User: The target is a DUF2514 domain-containing protein.

Target sequence: MMTLISKGWPYLVVVALGATIYFWGSNNGQDKIQAKWDAQKVEDQKAYNKLKGEYDVRNRQHSYEVGMLTTRLQTAESNYAGELARLSSDYDSRMQQSSKRADVYKRQAEAGAFECRSLASHAAELDSSLEQGRRVVEELRATVRLRDNQLIELGNQIKADRKLLQ

Starting binder: MTLAERLERAIDGALDAVSGLDEGPDAAELLRSRFSRFRDEVEALRDDDSPDARRAYRAASPALDPGERILDILERRAR

Predicted starting complex, target first:
């Protein structure tokens, strides 16, 4: 019959060894979990930084493209305003010339018969009416040029927006 | 060519013809030709229902009456 007291010392060694193995295994397991967690955090941060960097580059390119398109639109509007100012000045000059031609028609009629005076009156009226009509046509053509340029720049803005969202 | 470009050319042609009414035996025929072209372009604008065509018609149509009166006078003088 074995004496349990005299043999209890081997059980204490087994328990101590088991506790040592368990403690060592538990510490190594915790260290590996911490290292995995730290590595995952680093990879997540790298992925975020890369995505943010790519988005920031696209945002800067989009802002530059929008800025260039805005400048072109402002230039088109400035050119339109300058065109209208020139047309207004040209109209004033042409109406002064029309009035001078009306005086010429009148003097020609005063040198001739009554029907020459009627002809001169109708010629002056036709001349003035044609100059008034020309002004409106020239303004409409200038407006069409502005609208076409605005549509072109709107199309370019849409392309820039689509490129940003790729 | 657009309607606006044709109308502008017709206006320029009519203005040149009016300015030259006293410049020789062909002046009356030149005005008749140029004004007929102008009238045709104004009629084309009347049939167009766009806002720009209506605005151009309102601006150009006042010239129709004085032009027809000149041609009536010139026809009477040719008889």
């Amino acid at each position: 019959m074995m004496t349990l007291i005299s043999k209890g010392w081997p059980y204490l060694v087994v328990v101590a060894l088991g506790a040592t193995i368990y403690f060592w295994g538990s510490n190594n397991g915790q260290d590996k979990i911490q290292a995995k967690w730290d590595a995952q955090k680093v990879e997540d941060q790298k992925a975020y930084n890369k995505l943010k960097g790519e988005y920031d580059v696209r945002n800067r390119q989009h802002s530059y493209e929008v800025g260039m398109l805005t400048t072109r639109l402002q230039t088109a509007e400035s050119n339109y305003a300058g065109e209208l100012a020139r047309l207004s000045s040209d109209y004033d000059s042409r109406m002064q010339q029309s009035s001078k031609r009306a005086d010429v028609y009148k003097r020609q009629a005063e040198a001739g018969a009554f029907e020459c005076r009627s002809l001169a009156s109708h010629a002056a009226e036709l001349d003035s009416s044609l100059e008034q009509g020309r002004r409106v046509v020239e303004e409409l053509r200038a407006t069409v040029r502005l609208r076409d340029n605005q549509l072109i720049e709107l199309g370019n803005q849409i392309k820039a927006d689509r490129k940003l969202l790729q | 060519m657009t309607l606006a470009e044709r109308l502008e050319r017709a206006i320029d042609g009519a203005l040149d013809a009016v300015s030259g009414l006293d410049e020789g035996p062909d002046a009356a025929e030149l005005l008749r030709s140029r004004f007929s072209r102008f009238r045709d372009e104004v009629e084309a604008l009347r049939d167009d229902d766009s806002p720009d065509a209506r605005r151009a018609y309102r601006a150009a149509s006042p010239a129709l009456d004085p032009g027809e009166r000149i041609l009536d006078i010139l026809e009477r003088r040719a008889r």

Reply: All structures and binding outcomes here are computed predictions, not measurements.

User: Binder Ile11, in helix 1, touches target Leu130 and Arg134, while Pro66, in helix 3, touches target Glu125 and Leu126. Which way does binding move with I11M and P66L?

Reply: Downward, by prediction, so the starting binder remains the parent. Both positions keep their partners and Met11 adds target Gly133, but binder Ala14 loses target Leu130. The new side chains may disturb nearby packing.

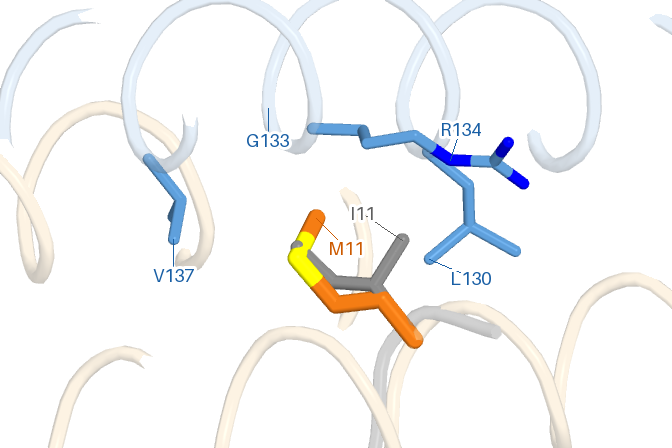
I11M is shown with target Leu130, Gly133 and Arg134, the old side chain gray, the new orange and the target blue. Here and below, any dashes link polar atoms that lie close in one sampled model; a bond that most other predictions lack is treated as absent in the text.

User: Ser19 grazes target Arg101 and Tyr105, and Phe35, in helix 2, grazes target Leu126. In helix 3, Ala63 meets target Ser129 and Leu130, and Ile73 meets target Ser118 and Leu119. Do S19L, F35K, A63H and I73Y improve binding?

Reply: No, predicted binding is far worse, and the parent stays. No reliable complex emerges. Crowding at 63 or a buried charge at 35 might be responsible.

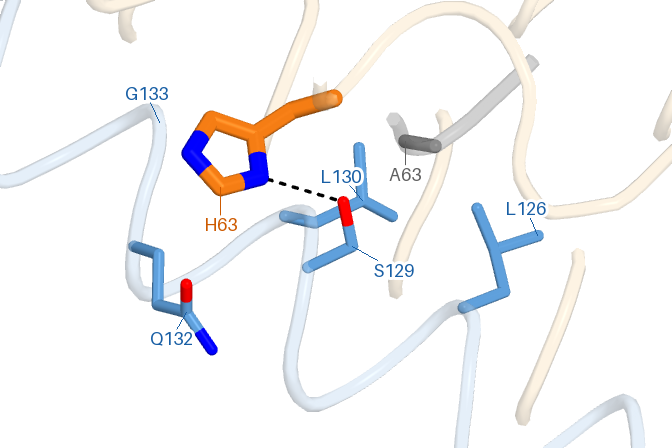
A63H is shown with target Ser129, Leu130 and Gly133.

User: Glu8 pairs with target Arg141, and Val18 touches target Tyr105, Ala123 and Leu126. Ala59 rests on target Val136, and Ile70 on target Leu119, His122, Ala123 and Leu126. Are E8N, V18L, A59P and I70E a step backward?

Reply: Yes, a large predicted one, so none is kept. The binder has no dependable placement. Proline may distort helix 3, and glutamate may suit the largely nonpolar patch poorly.

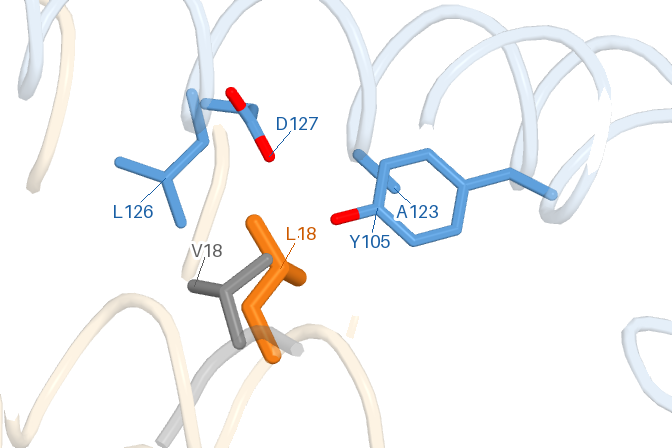
V18L is shown with target Tyr105, Ala123 and Leu126.

User: Thr2, in a loop, has no steady contact, and Arg69 touches target His122. Where does binding go with T2S and R69K, plus S19E and I73F?

Reply: Probably nowhere; the prediction is about level, and the parent stays. Lys69 keeps target His122, and Phe73 meets target Glu115, Cys116 and Leu119. Glu19 forms a salt bridge with target Arg101 but approaches Asp127, so attraction and repulsion may cancel.

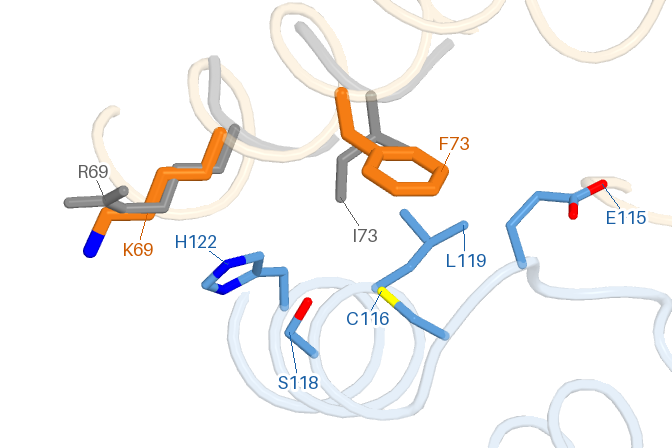
I73F and R69K are shown with target Glu115, Leu119 and His122.

User: Ala4, early in helix 1, touches target Arg141. Does A4L make the binder stick better?

Reply: Yes, predicted binding improves, and this design becomes the parent. Leu4 keeps target Arg141 and reaches Leu140, probably burying more nonpolar surface.

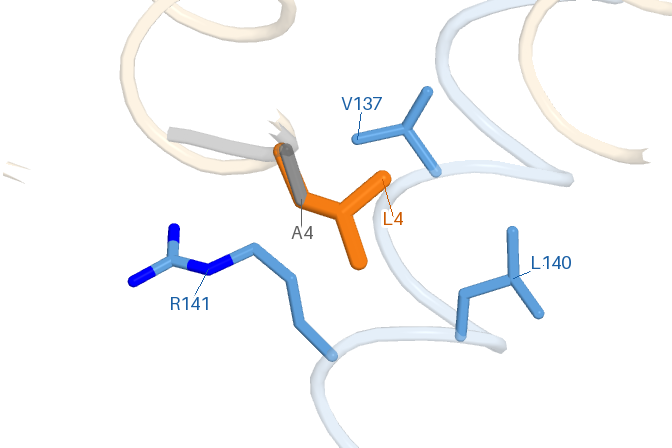
A4L is shown with target Leu140 and Arg141.

User: Asp52, in helix 3, skims target Leu140 and Val144, while Ile70 lies on the patch around target Leu126. Would D52A and I70T be a setback?

Reply: More like standing still, by prediction, so neither is kept. Ala52 skims target Leu140, and Thr70 only brushes its patch. New contacts, including binder Leu74 against target Leu119, may compensate.

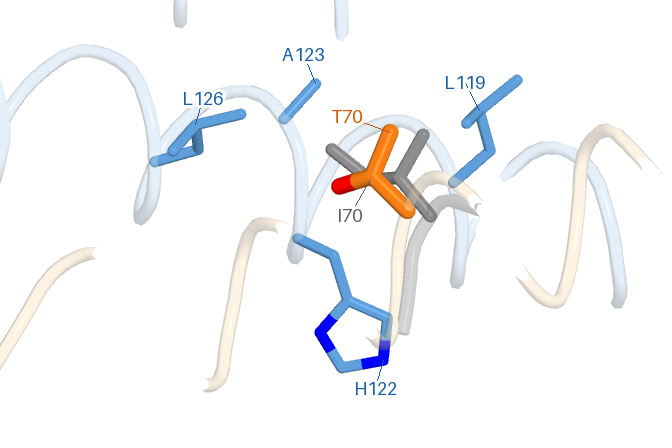
I70T is shown with target Leu119, His122, Ala123 and Leu126.

User: Asp22, in helix 1, hydrogen-bonds to target Gln108, while Pro66, Ile70 and Ile73 line the target helix from Ser118 to Leu126. Which way do D22A, P66K, I70V and I73D move binding?

Reply: Upward, by prediction, making this the parent. Ala22 touches target Gln108 and Phe114, Lys66 reaches target Ser129, and Val70 keeps target His122 and Leu126. Asp73 hydrogen-bonds to target Ser118, His122 and the Leu119 backbone, while Arg69 gains a salt bridge with target Glu125. This polar network plausibly helps, though no substitution is isolated.

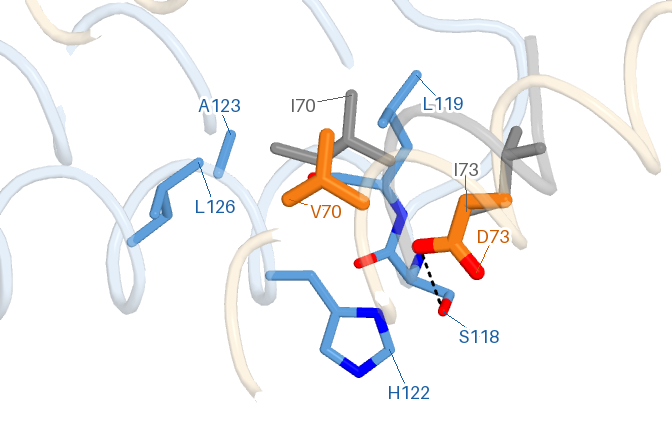
I70V and I73D are shown with target Ser118, Leu119, His122 and Leu126.

User: Starting from those contacts, with Ser19 still grazing target Arg101, do S19E, A22R, K66P and D73F tighten binding?

Reply: No, modelled binding weakens, and the parent stands. Glu19 pairs with target Arg101 but nears Asp127 and Glu131. Arg22 trades target Phe114 for Val104, Pro66 loses target Ser129, and Phe73 cannot make aspartate's hydrogen bonds, a plausible part of the cost.

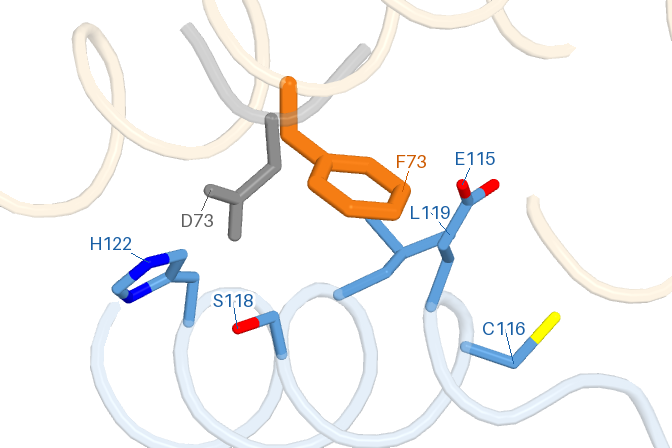
D73F is shown with target Glu115, Ser118, Leu119 and His122.

User: Leu4 touches target Leu140 and Arg141, and Ala63's backbone hydrogen-bonds to target Ser129. Asp12 and Arg69 pair with target Arg134 and Glu125, respectively. Are L4Q, D12Q, A63I and R69Y a step backward?

Reply: Yes, predicted binding worsens, so they are dropped. Gln4 keeps its neighbors and Gln12 hydrogen-bonds to target Arg134, but both salt bridges and the backbone bond disappear. Weaker charge pairing may contribute.

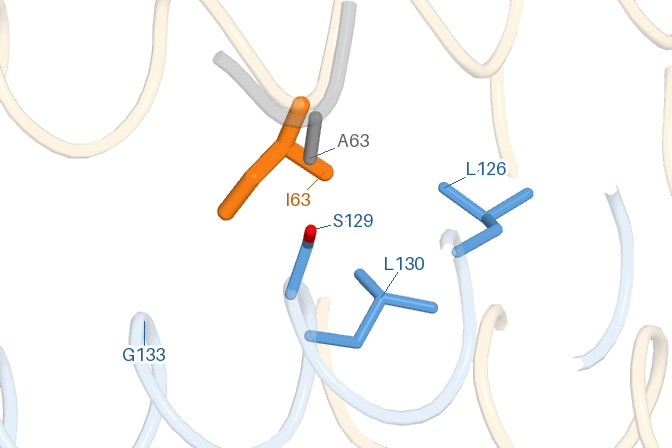
A63I is shown with target Ser129 and Leu130.

User: Ala59, in helix 3, rests on target Val136. If the parent acquires A59N, where does binding go?

Reply: Sharply downward, by prediction, so alanine stays. No trustworthy bound arrangement appears. The helices probably sit too close here for a larger, polar side chain.

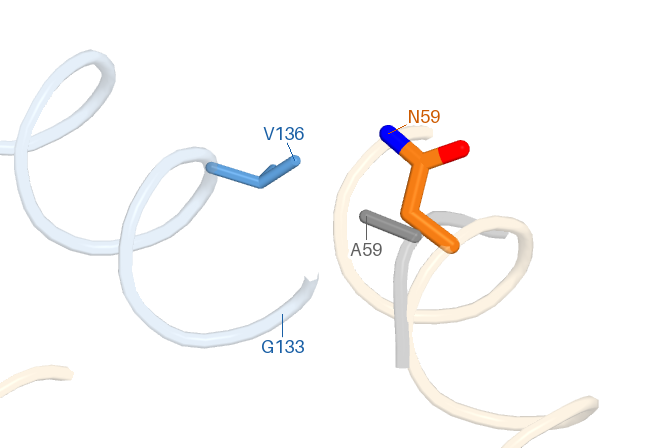
A59N is shown with target Gly133 and Val136.

User: Gly67, also in helix 3, hardly reaches target Leu126. Does G67S help the binder stick?

Reply: No, computed binding is far worse, and glycine stays. There is no reliable complex to inspect, but even serine may be too large to let the helices pack closely.

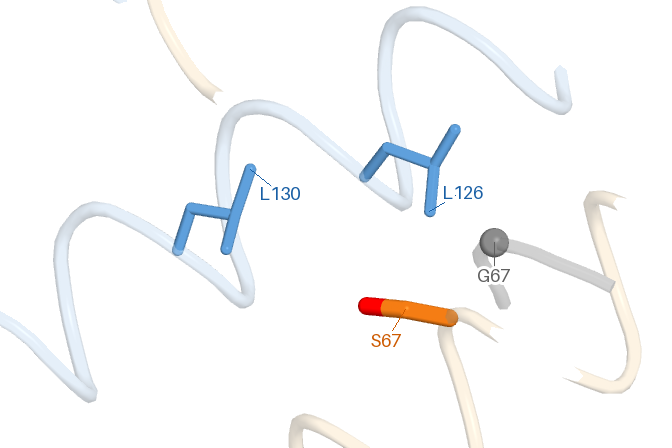
G67S is shown with target Leu126 and Leu130.

User: Asp12, in helix 1, forms a salt bridge with target Arg134. Would D12E lose ground?

Reply: No, predicted binding roughly holds, and the parent is unchanged. Glu12 keeps the bridge and lies against the arginine, while binder Glu8 loses its own bridge to it. Either acid seems to serve.

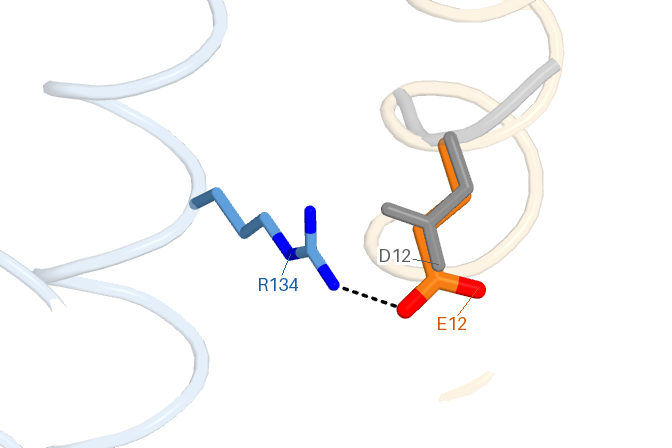
D12E is shown with target Arg134.

User: In helix 1, Glu8 pairs with target Arg134 and Arg141 but lies near Glu138, and Ala14 touches target Leu130. Which direction do E8K and A14L take binding?

Reply: Upward, in the prediction, giving a new parent. Leu14 touches target Leu130, perhaps covering it more fully. Lys8 lies against target Glu138, but gives up both salt bridges and sits near those arginines. The contacts do not clearly explain the gain.

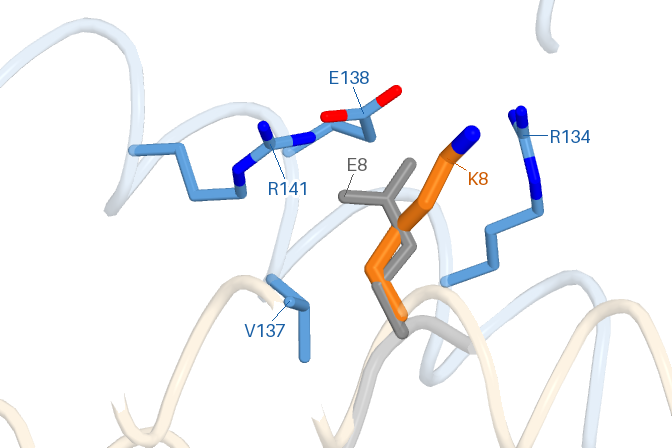
E8K is shown with target Arg134, Glu138 and Arg141.

User: Leu7, in helix 1, touches target Val137, and Ile11 touches target Leu130 and Arg134. Do L7F and I11V improve binding?

Reply: No, it is predicted to worsen, so neither is kept. Both retain their partners, and Lys8 even gains a salt bridge with target Glu138. The contacts leave the loss unexplained, though shape fit may suffer.

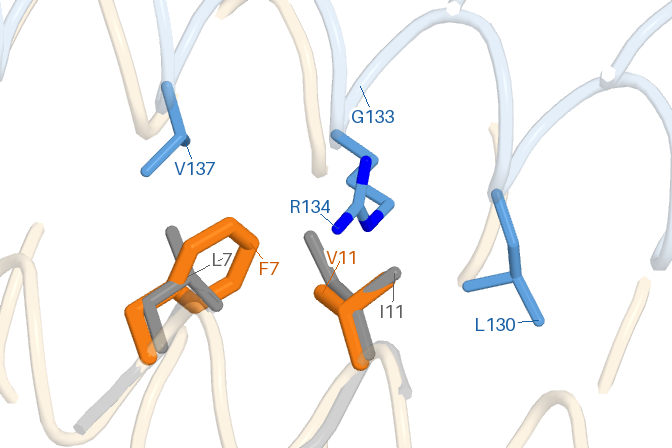
I11V and L7F are shown with target Leu130, Arg134 and Val137.

User: Val18, in helix 1, sits among target Tyr105, Ala123 and Leu126, and Arg69 meets target His122 and Glu125. Are V18W and R69M a step backward?

Reply: Yes, predicted binding falls steeply, and the parent stays. Trp18 hydrogen-bonds to target Tyr105, but binder Ile11, Leu15 and Ala22 lose contacts, suggesting that its bulk displaces helix 1. Met69 also forfeits the salt bridge with target Glu125.

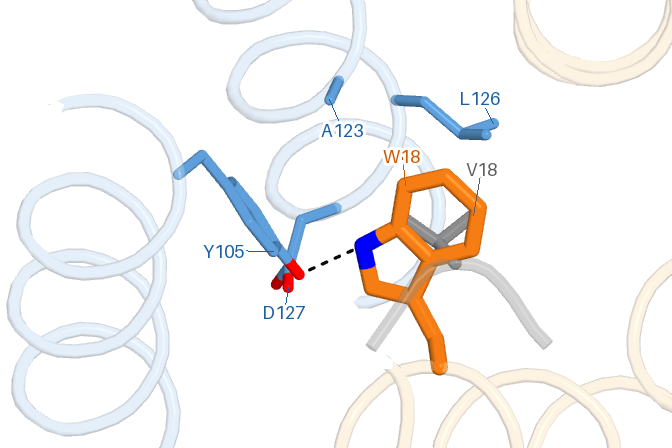
V18W is shown with target Tyr105, Ala123, Leu126 and Asp127.

User: Which design is best overall, and what does this target want?

Reply: The best carries A4L, E8K, A14L, D22A, P66K, I70V and I73D. It is predicted to bind far better than the start, with a confidently modelled interface.

Final binder: MTLLERLKRAIDGLLDAVSGLAEGPDAAELLRSRFSRFRDEVEALRDDDSPDARRAYRAASPALDKGERVLDDLERRAR

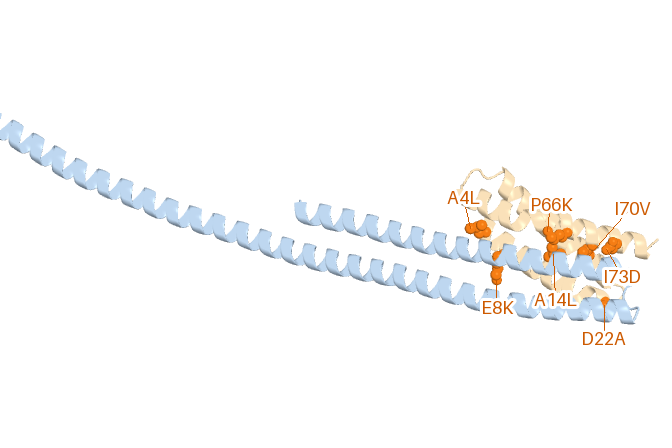
The final complex shows the target pale blue, the binder pale orange and the substituted side chains as orange spheres.

The predictions favor nonpolar side chains at binder positions 4, 7, 11, 14, 15, 18, 38 and 70, covering target Leu126, Leu130, Val137 and Leu140. Only Leu4 shows a gain by itself. Around this core, they favor Asp73 bonding to target Ser118 and His122, Arg69 pairing with target Glu125, and an acid at 12 facing target Arg134.

The clearest things to avoid are larger, polar replacements for binder Ala59 and Gly67. Bulk at 18 or 63 and replacement of Ile11 also look unfavorable, though that evidence comes only from combined substitutions.